# A nanobody against UPF0102 protein BN634_01066

Target, UPF0102 protein BN634_01066 from Eubacteriales: MNTRQRGKEWEQKVCRYLKDKGYFIVDVNFACACGEIDIIAAQRQTLVFIEVKYRRNARYGYALEAVTPAKQKKIRRTADVYLAKHAQNTVFAGADCRFDVIGIDDGEITHIEDAF

Starting nanobody: EVQLVESGGGLVQAGGSLRLSCAASGFTDDYLGWGWYRQAPGKQRVVVASILSNGNAFYPDSVKGRFTISRDNAKNTVYLQMNSLKPEDTAVYYCAKFKGPGPDSDAHWGQGTQVTVSS

Predicted complex (target, then binder):
């Protein structure tokens, strides 16, 4: 099972949220040999790589779980692959890059910009 | 038939301004956006501006603040306003429409328009 097949319901809700906030959705469920990125979006001159997490209730002390260092490294590596495909002539020349986390808990969205 | 036609190039003195236009025809698919690229003699073709379908624009540091890309959706045309021109801006300028983040096989290119900036 891949993120694209599992994430249809949250994907639609999060993409609508992002569009309402002025983001442009560039790609969803980008994957390569080294990892996956749930959403790639543009906000002004920033290219934003977004991890979506299903936020857990506080049964085991969770509210919104941080992305682990190992997952962060995998996401950064996957973002590098995305950018390298077009390295010399990318249409995102001069863009800043940012990594966000979006949590979903019972339909409520929490958006942490620049989370790692 | 898909066409991109650039215009507005020419000779200008350093410090001057030019406005390039690129008119598209025959496109039937949605594209991610438009780009302006340039190629100076003996150098690689490089991006100088891009604009996504929602209007977000991107510029490399070498032209940021001096060049502005804009578009007129009703006319299916993009523009490149170039201000404070320098001799280093001398190049053939190409318009492109693209479906992905780079100039891979999904991009269409115009024929180019020459810009020459004299000192």
């Amino acid at each position: 099972m891949n993120t694209r097949q599992r994430g249809k319901e949250w994907e639609q809700k999060v993409c609508r949220y992002l569009k309402d906030k002025g983001y442009f959705i560039v790609d969803v469920n980008f994957a390569c040999a080294c990892g996956e990125i749930d959403i790639i979006a543009a906000q002004r001159q920033t290219l934003v790589f977004i991890e979506v997490k299903y936020r857990r209730n506080a049964r085991y002390g969770y509210a919104l779980e941080a992305v682990t260092p190992a997952k962060q490294k995998k996401i950064r590596r996957t973002a590098d692959v995305y950018l390298a495909k077009h390295a010399q002539n990318t249409v995102f020349a001069g863009a800043d890059c940012r990594f966000d986390v979006i949590g979903i808990d019972d339909g409520e969205i929490t958006h942490i910009e620049d989370a790692f | 038939e898909v066409q991109l036609v650039e215009s507005g190039g020419g000779l200008v003195q350093a410090g001057g301004s030019l406005r390039l236009s690129c008119a598209a025809s025959g496109f039937t698919d949605d594209y991610l956006g438009w780009g302006w690229y340039r190629q100076a003699p003996g150098k690689q073709r490089v991006v100088v501006a891009s604009i996504l379908s929602n209007g977000n624009a991107f510029y490399p540091d070498s032209v940021k603040g001096r060049f502005t890309i804009s578009r007129d959706n009703a006319k299916n045309t993009v523009y490149l306003q170039m201000n404070s021109l320098k001799p280093e801006d001398t190049a053939v300028y190409y318009c492109a429409k693209f479906k992905g983040p780079g100039p891979d096989s999904d991009a269409h290119w115009g024929q180019g328009t020459q810009v020459t900036v004299s000192s």

The site centres on a hydrophobic patch of target F24, V91 and F92, bordered by the target's Q43–Q45 turn and the rest of its Q88–A95 loop. The binder meets it mainly through CDR2, with help from CDR1, CDR3 and the framework. Numbering is sequential along each chain and follows no antibody scheme.

All structures and effects on binding are computed, not measured. Each design mutates the template, meaning the best binder so far.

## CDR1 and CDR3 at the hydrophobic patch

The first design pairs G33→I with F98→L. G33 has no steady target contact, while F98 rests on target V91. The computed result is tighter binding, and both mutations enter the template. I33 now lies against target F24 and V91, L98 only grazes that valine, and binder N54 gains a hydrogen bond to the backbone of target G22. Isoleucine plausibly fills an empty hydrophobic space, though neither mutation is tested alone.

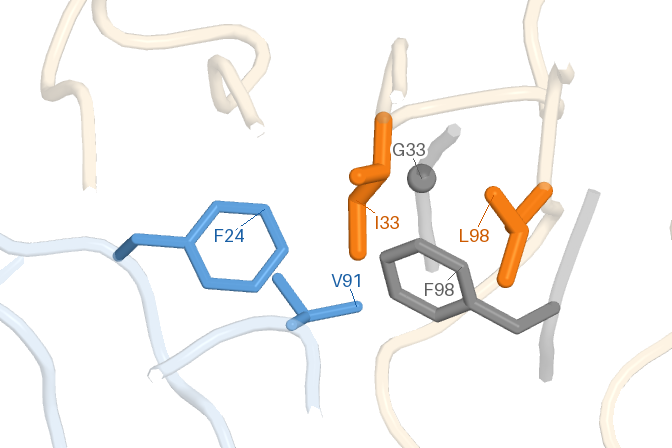
G33→I and F98→L near target F24 and V91, with old side chains gray, new ones orange and target residues blue. The close-ups each come from a single predicted structure, whose polar contacts are dashed; some don't hold up in repeat predictions, and the text doesn't count them.

## CDR2 and its neighbours

Next come S53→V and Y59→T. S53 brushes target F24, and Y59 shares a backbone hydrogen bond with target A93. Predicted binding deteriorates sharply versus the template, and no reliable pose emerges. Both new residues branch close to the backbone, which might distort CDR2.

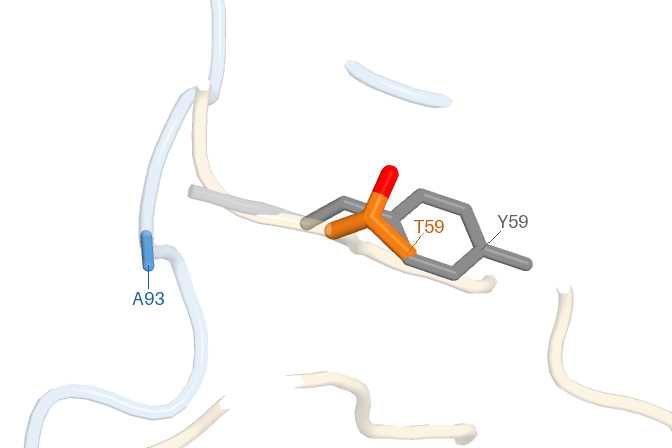
Y59→T beside target A93, overlaid on the template's pose.

N56→W and F58→Y change two residues at the target's turn: N56 leans on target R44, and F58 sits among target Q45, F92 and A95. The model says the pair greatly weakens the interface. It cannot place the binder with confidence, so crowding by the indole or the added hydroxyl is only a guess.

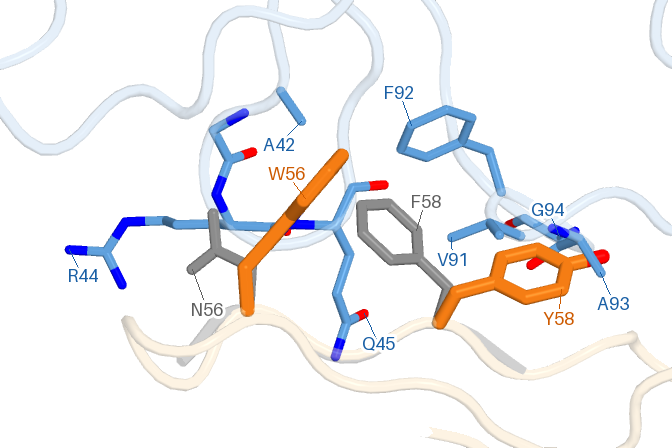
N56→W and F58→Y on the template's pose, near target R44, Q45 and F92.

Y59→S, on its own, shortens the residue whose backbone pairs with target A93. The calculation gives weaker binding, so the template stands. S59 keeps the same hydrogen bond, and the contacts do not explain the loss.

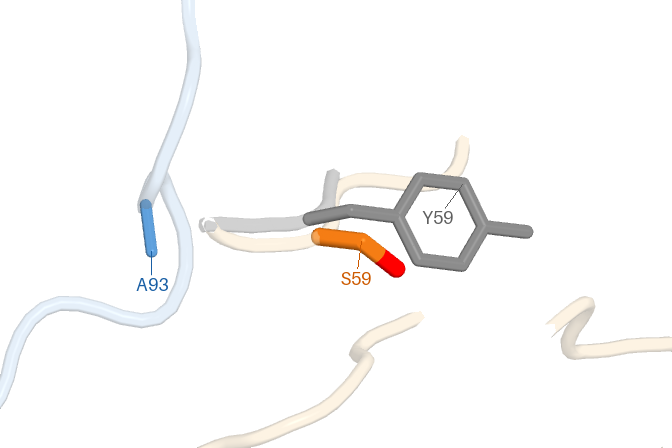
Y59→S next to target A93.

The next design combines L52→V, N54→W and P103→Q. L52 covers target F24 and F92, N54 bonds to the backbone of target G22, and P103 in CDR3 meets target H86. Expected binding falls far below the template's, with no dependable pose. Shortened hydrophobic reach, a lost hydrogen bond or a looser CDR3 could each contribute.

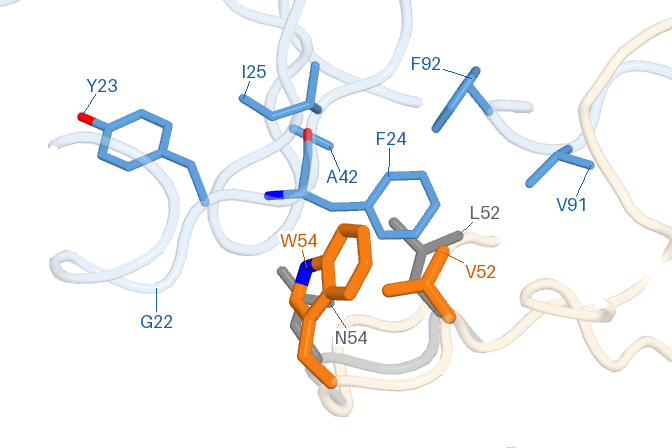
L52→V and N54→W superposed on the template's pose, with target G22, F24 and F92.

## CDR3 and CDR2 around target F92 and H86

L52→E and P101→A both act at the patch, where L52 touches target F24 and F92, and P101 touches target V91 and F92. According to the model, the interface is much weaker and the binder's position is uncertain. Burying a carboxylate between aromatic rings is probably costly, although the missing proline may matter too.

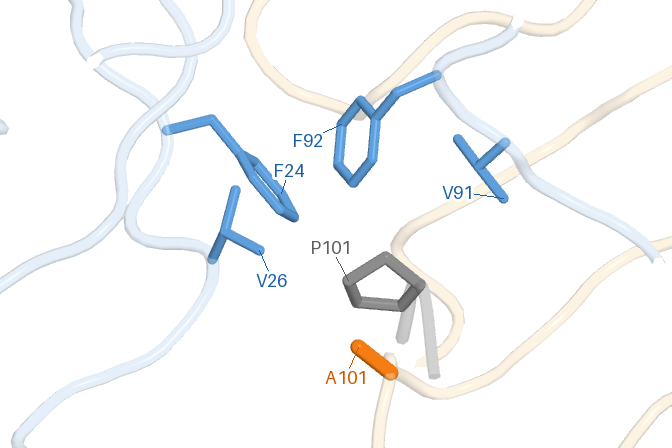
P101→A laid onto the template's pose, near target F24, V26, V91 and F92.

S53→T accompanies P101→L. The serine skims target F24, and the proline presses on target V91 and F92. Far weaker binding is computed, without a trustworthy pose. Leucine keeps the hydrophobic character of position 101, so proline's shape or rigidity may be what counts, but the threonine could also be responsible.

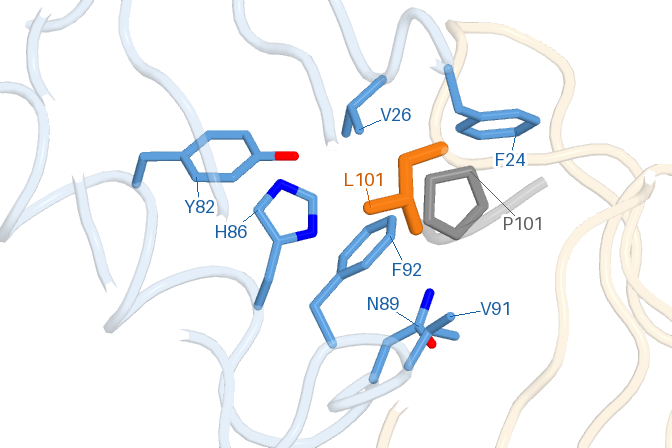
P101→L among target F24, V26, V91 and F92.

G102→Y puts a large ring where glycine only just reaches target H86. Predicted binding declines versus the template. Yet Y102 makes hydrogen bonds to target D27 and Y82 and lies against target Y82 and H86. These gains do not account for the outcome; perhaps CDR3 needs the backbone freedom of glycine between its two prolines.

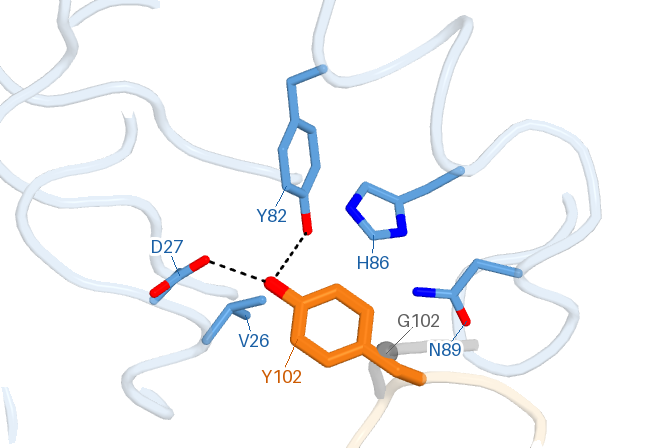
G102→Y with target D27, Y82 and H86.

F58→Y is now paired with P101→I. F58 contacts target Q45, F92 and A95, while P101 contacts target V91 and F92. The model finds a severely weakened interface and no convincing placement. Both mutations alter the packing around target F92, and either might disturb the fit.

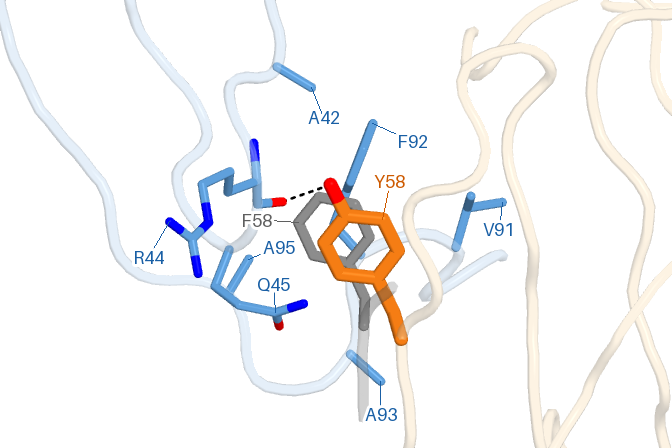
F58→Y near target Q45, F92 and A95.

## CDR1 facing target F24 and V91

I33→W enlarges the side chain that spans target F24 and V91. Computed binding is much weaker, and the pose is unresolved. As the only mutation, tryptophan accounts for the loss. The likely reason is that a space suited to isoleucine cannot hold a rigid double ring.

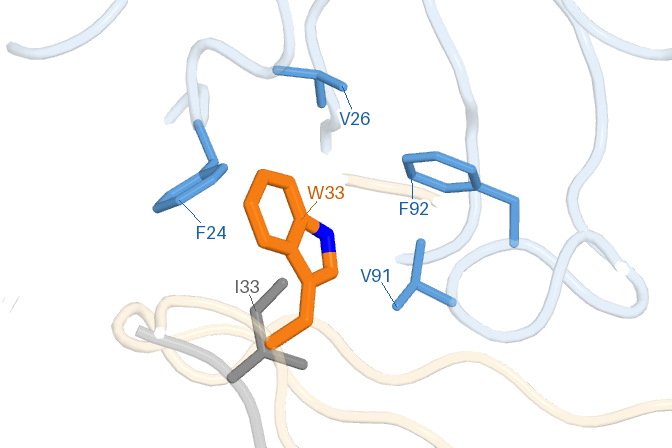
I33→W beside target F24, V26, V91 and F92.

## CDR2 and the adjoining strands

N54→F, N56→D and Y59→Q come together. N54 bonds to the backbone of target G22, N56 rests on target R44, and Y59 pairs with the backbone of target A93. Modelled binding drops steeply from the template, leaving no pose reliable enough to inspect. Phenylalanine cannot make the side-chain hydrogen bond of N54, which is one possible cause among the three changes.

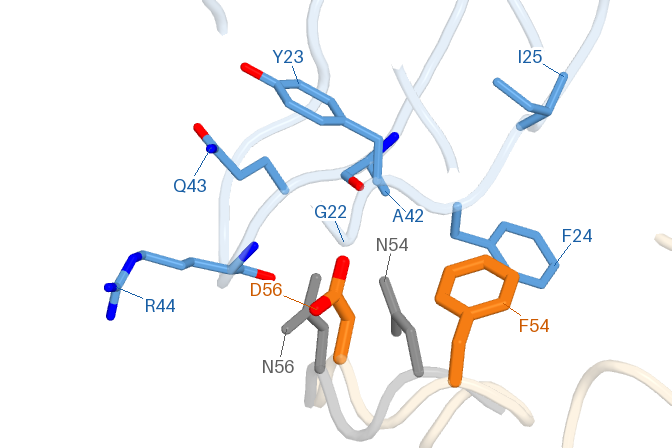
N54→F and N56→D overlaid on the template's pose, near target G22, F24, Q43 and R44.

Another design carries W34→T, A57→T and Y59→S. W34 has no lasting target contact, A57 lightly touches target R44 and Q45, and Y59 has its backbone bond to target A93. The model says the set strengthens the interface, and all three join the template.

The mutated positions keep much the same contacts, and the gains lie elsewhere. Binder V47 now meets target N89 and hydrogen-bonds to it through the valine's backbone, while binder P101 reaches target V26. This suggests that the binder settles a little differently. Since Y59→S alone is unfavourable, its effect is either changed or outweighed by its companions.

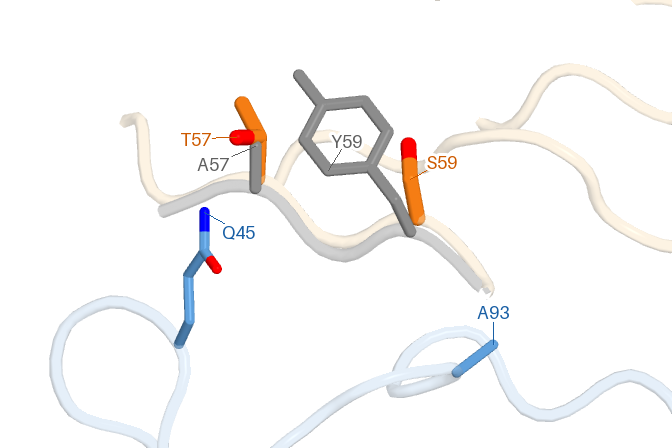
A57→T and Y59→S with target Q45 and A93.

S50→R replaces a serine that sits against target V91 and hydrogen-bonds to its backbone. The calculation returns far weaker binding and no credible pose. A long, charged arginine probably cannot fit where the two proteins approach so closely.

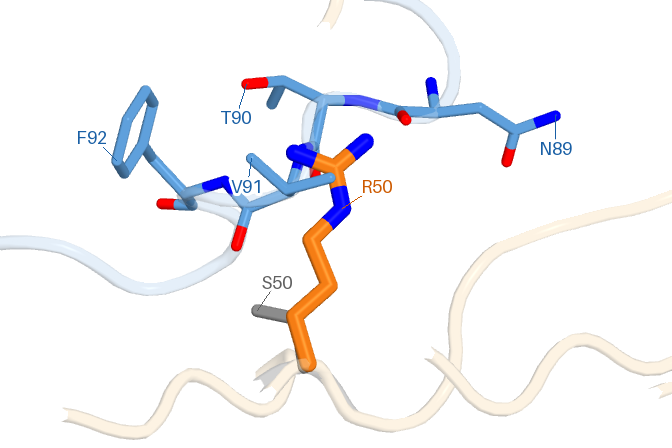
S50→R on the template's pose, beside target N89, T90, V91 and F92.

## Binder loops around target F24 and F92

S53→E is combined with F58→Y. S53 lies at the edge of target F24, and F58 nestles among target Q45, F92 and A95. Binding is predicted to deteriorate greatly versus the template, and the placement is uncertain. Every design so far with Y58 fares badly, hinting that its hydroxyl is unwelcome, though none isolates it.

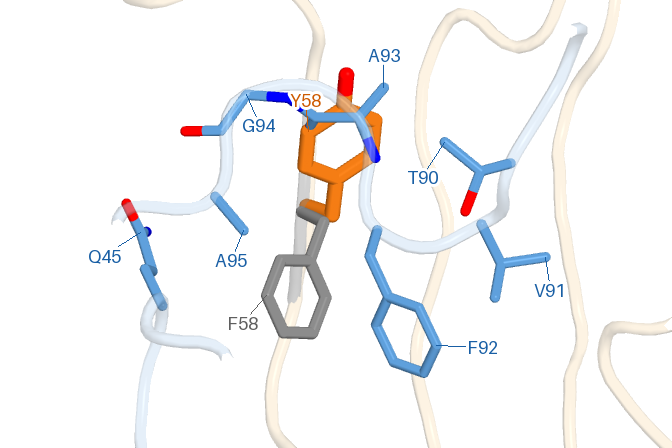
F58→Y superposed on the template's pose, with target Q45, F92 and A95.

S53→R changes only the serine that brushes target F24. In the model it weakens the interface, so the template is kept. R53 finds no steady partner, and target N89 loses its packing with binder Y37 and its hydrogen bonds to the backbones of binder R45 and V47. A change in CDR2 thus seems able to shift the binder enough to loosen its framework contacts.

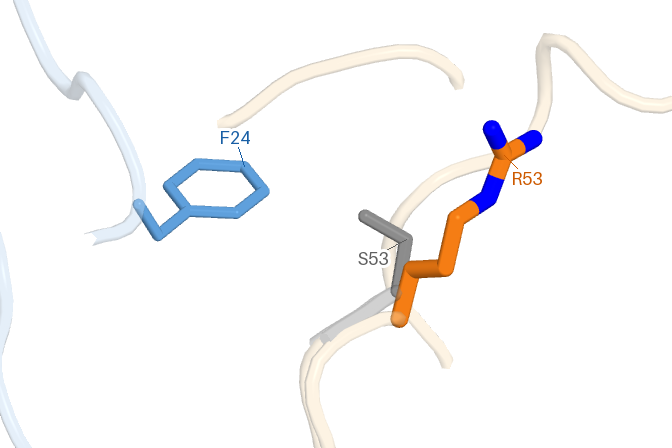
S53→R next to target F24.

S53→T and P101→L return, this time with G102→S. In the current template P101 covers target F24, V26 and F92, while S53 and G102 make glancing contact with target F24 and H86, respectively. Computed binding is far weaker, with no well-defined pose. The added serine does not rescue the pair, possibly because CDR3 relies on proline and glycine for its shape.

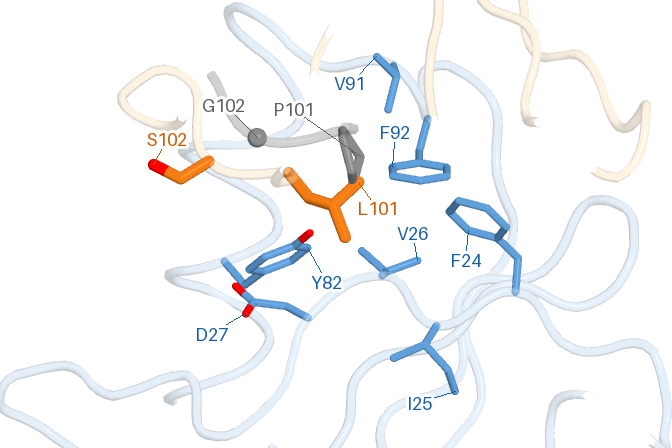
P101→L and G102→S near target F24, V26, Y82 and F92.

## CDR2 at the target's Q43–Q45 turn

N56→D, alone, swaps an amide for a similarly sized carboxylate at the position that leans on target R44. Predicted binding improves over the template, and the mutation is carried forward. D56 hydrogen-bonds to the backbone of target Q43, R44 and Q45 and fits against the first two. The turn probably offers backbone NH groups that suit an anion, and the nearby arginine may help. The earlier loss with N54→F and Y59→Q therefore seems to stem from those partners or from the combination.

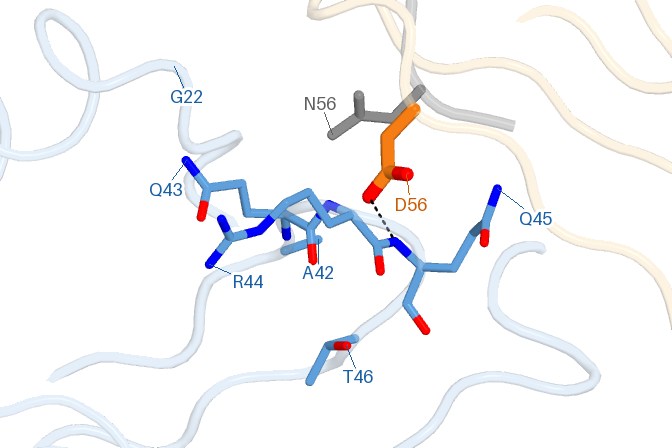
N56→D at target Q43, R44 and Q45.

F58→E is paired with P103→Q. F58 lies against target Q45, F92 and A95, and P103 against target H86. The model says they weaken the interface greatly, and it settles on no pose. Putting a charge in place of a ring in largely nonpolar surroundings is a likely cause, though the proline's share cannot be separated.

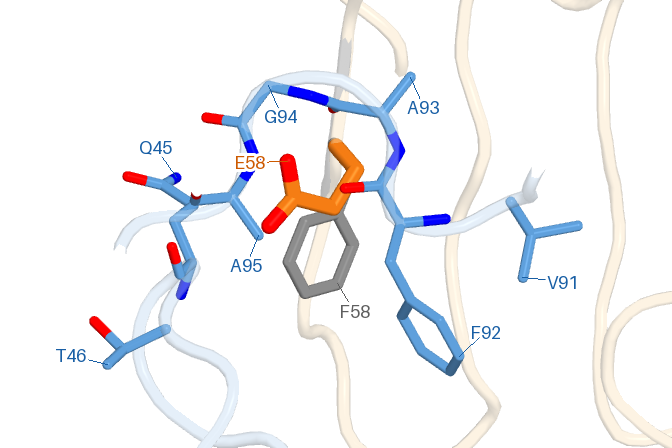
F58→E laid onto the template's pose, near target Q45, F92 and A95.

## The whole interface

The best design carries G33→I, W34→T, N56→D, A57→T, Y59→S and F98→L. It has a confidently modelled interface and is predicted to bind far better than the starting nanobody.

Final sequence: EVQLVESGGGLVQAGGSLRLSCAASGFTDDYLITGWYRQAPGKQRVVVASILSNGDTFSPDSVKGRFTISRDNAKNTVYLQMNSLKPEDTAVYYCAKLKGPGPDSDAHWGQGTQVTVSS

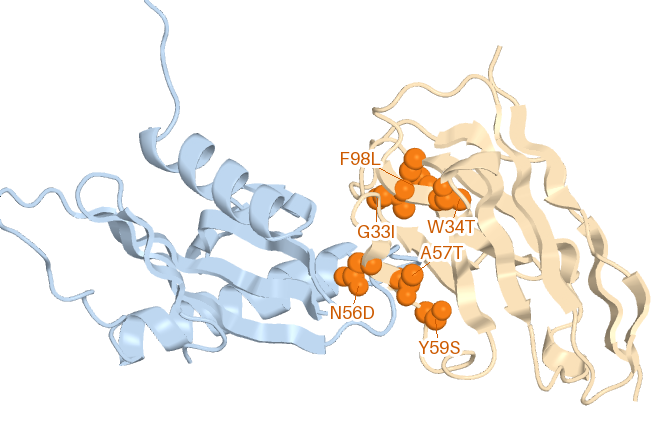
The final complex, with the target pale blue, the binder pale orange and side chains that differ from the start as orange spheres.

The predictions favor a close-fitting hydrophobic cover for target F24, V26, V91 and F92, supplied by binder L32, I33, L52, F58 and P101. That means medium aliphatic side chains at 33 and 52, a plain phenyl ring at 58 and proline at 101, although the last three positions are changed only in combinations.

Around this core, they favor small polar side chains that bond to the target's backbone: S50 to target V91, N54 to target G22 and, with the clearest evidence, D56 to the target's Q43–Q45 turn. Binder position 59 holds target A93 through its own backbone, and the framework adds contacts with target Q88 and N89.

The predictions argue against tryptophan at binder position 33, arginine at 50 or 53, and tyrosine at 102, despite its extra contacts. Less directly, they disfavor acidic side chains at 52 and 58, tyrosine at 58, and replacing the prolines at 101 and 103.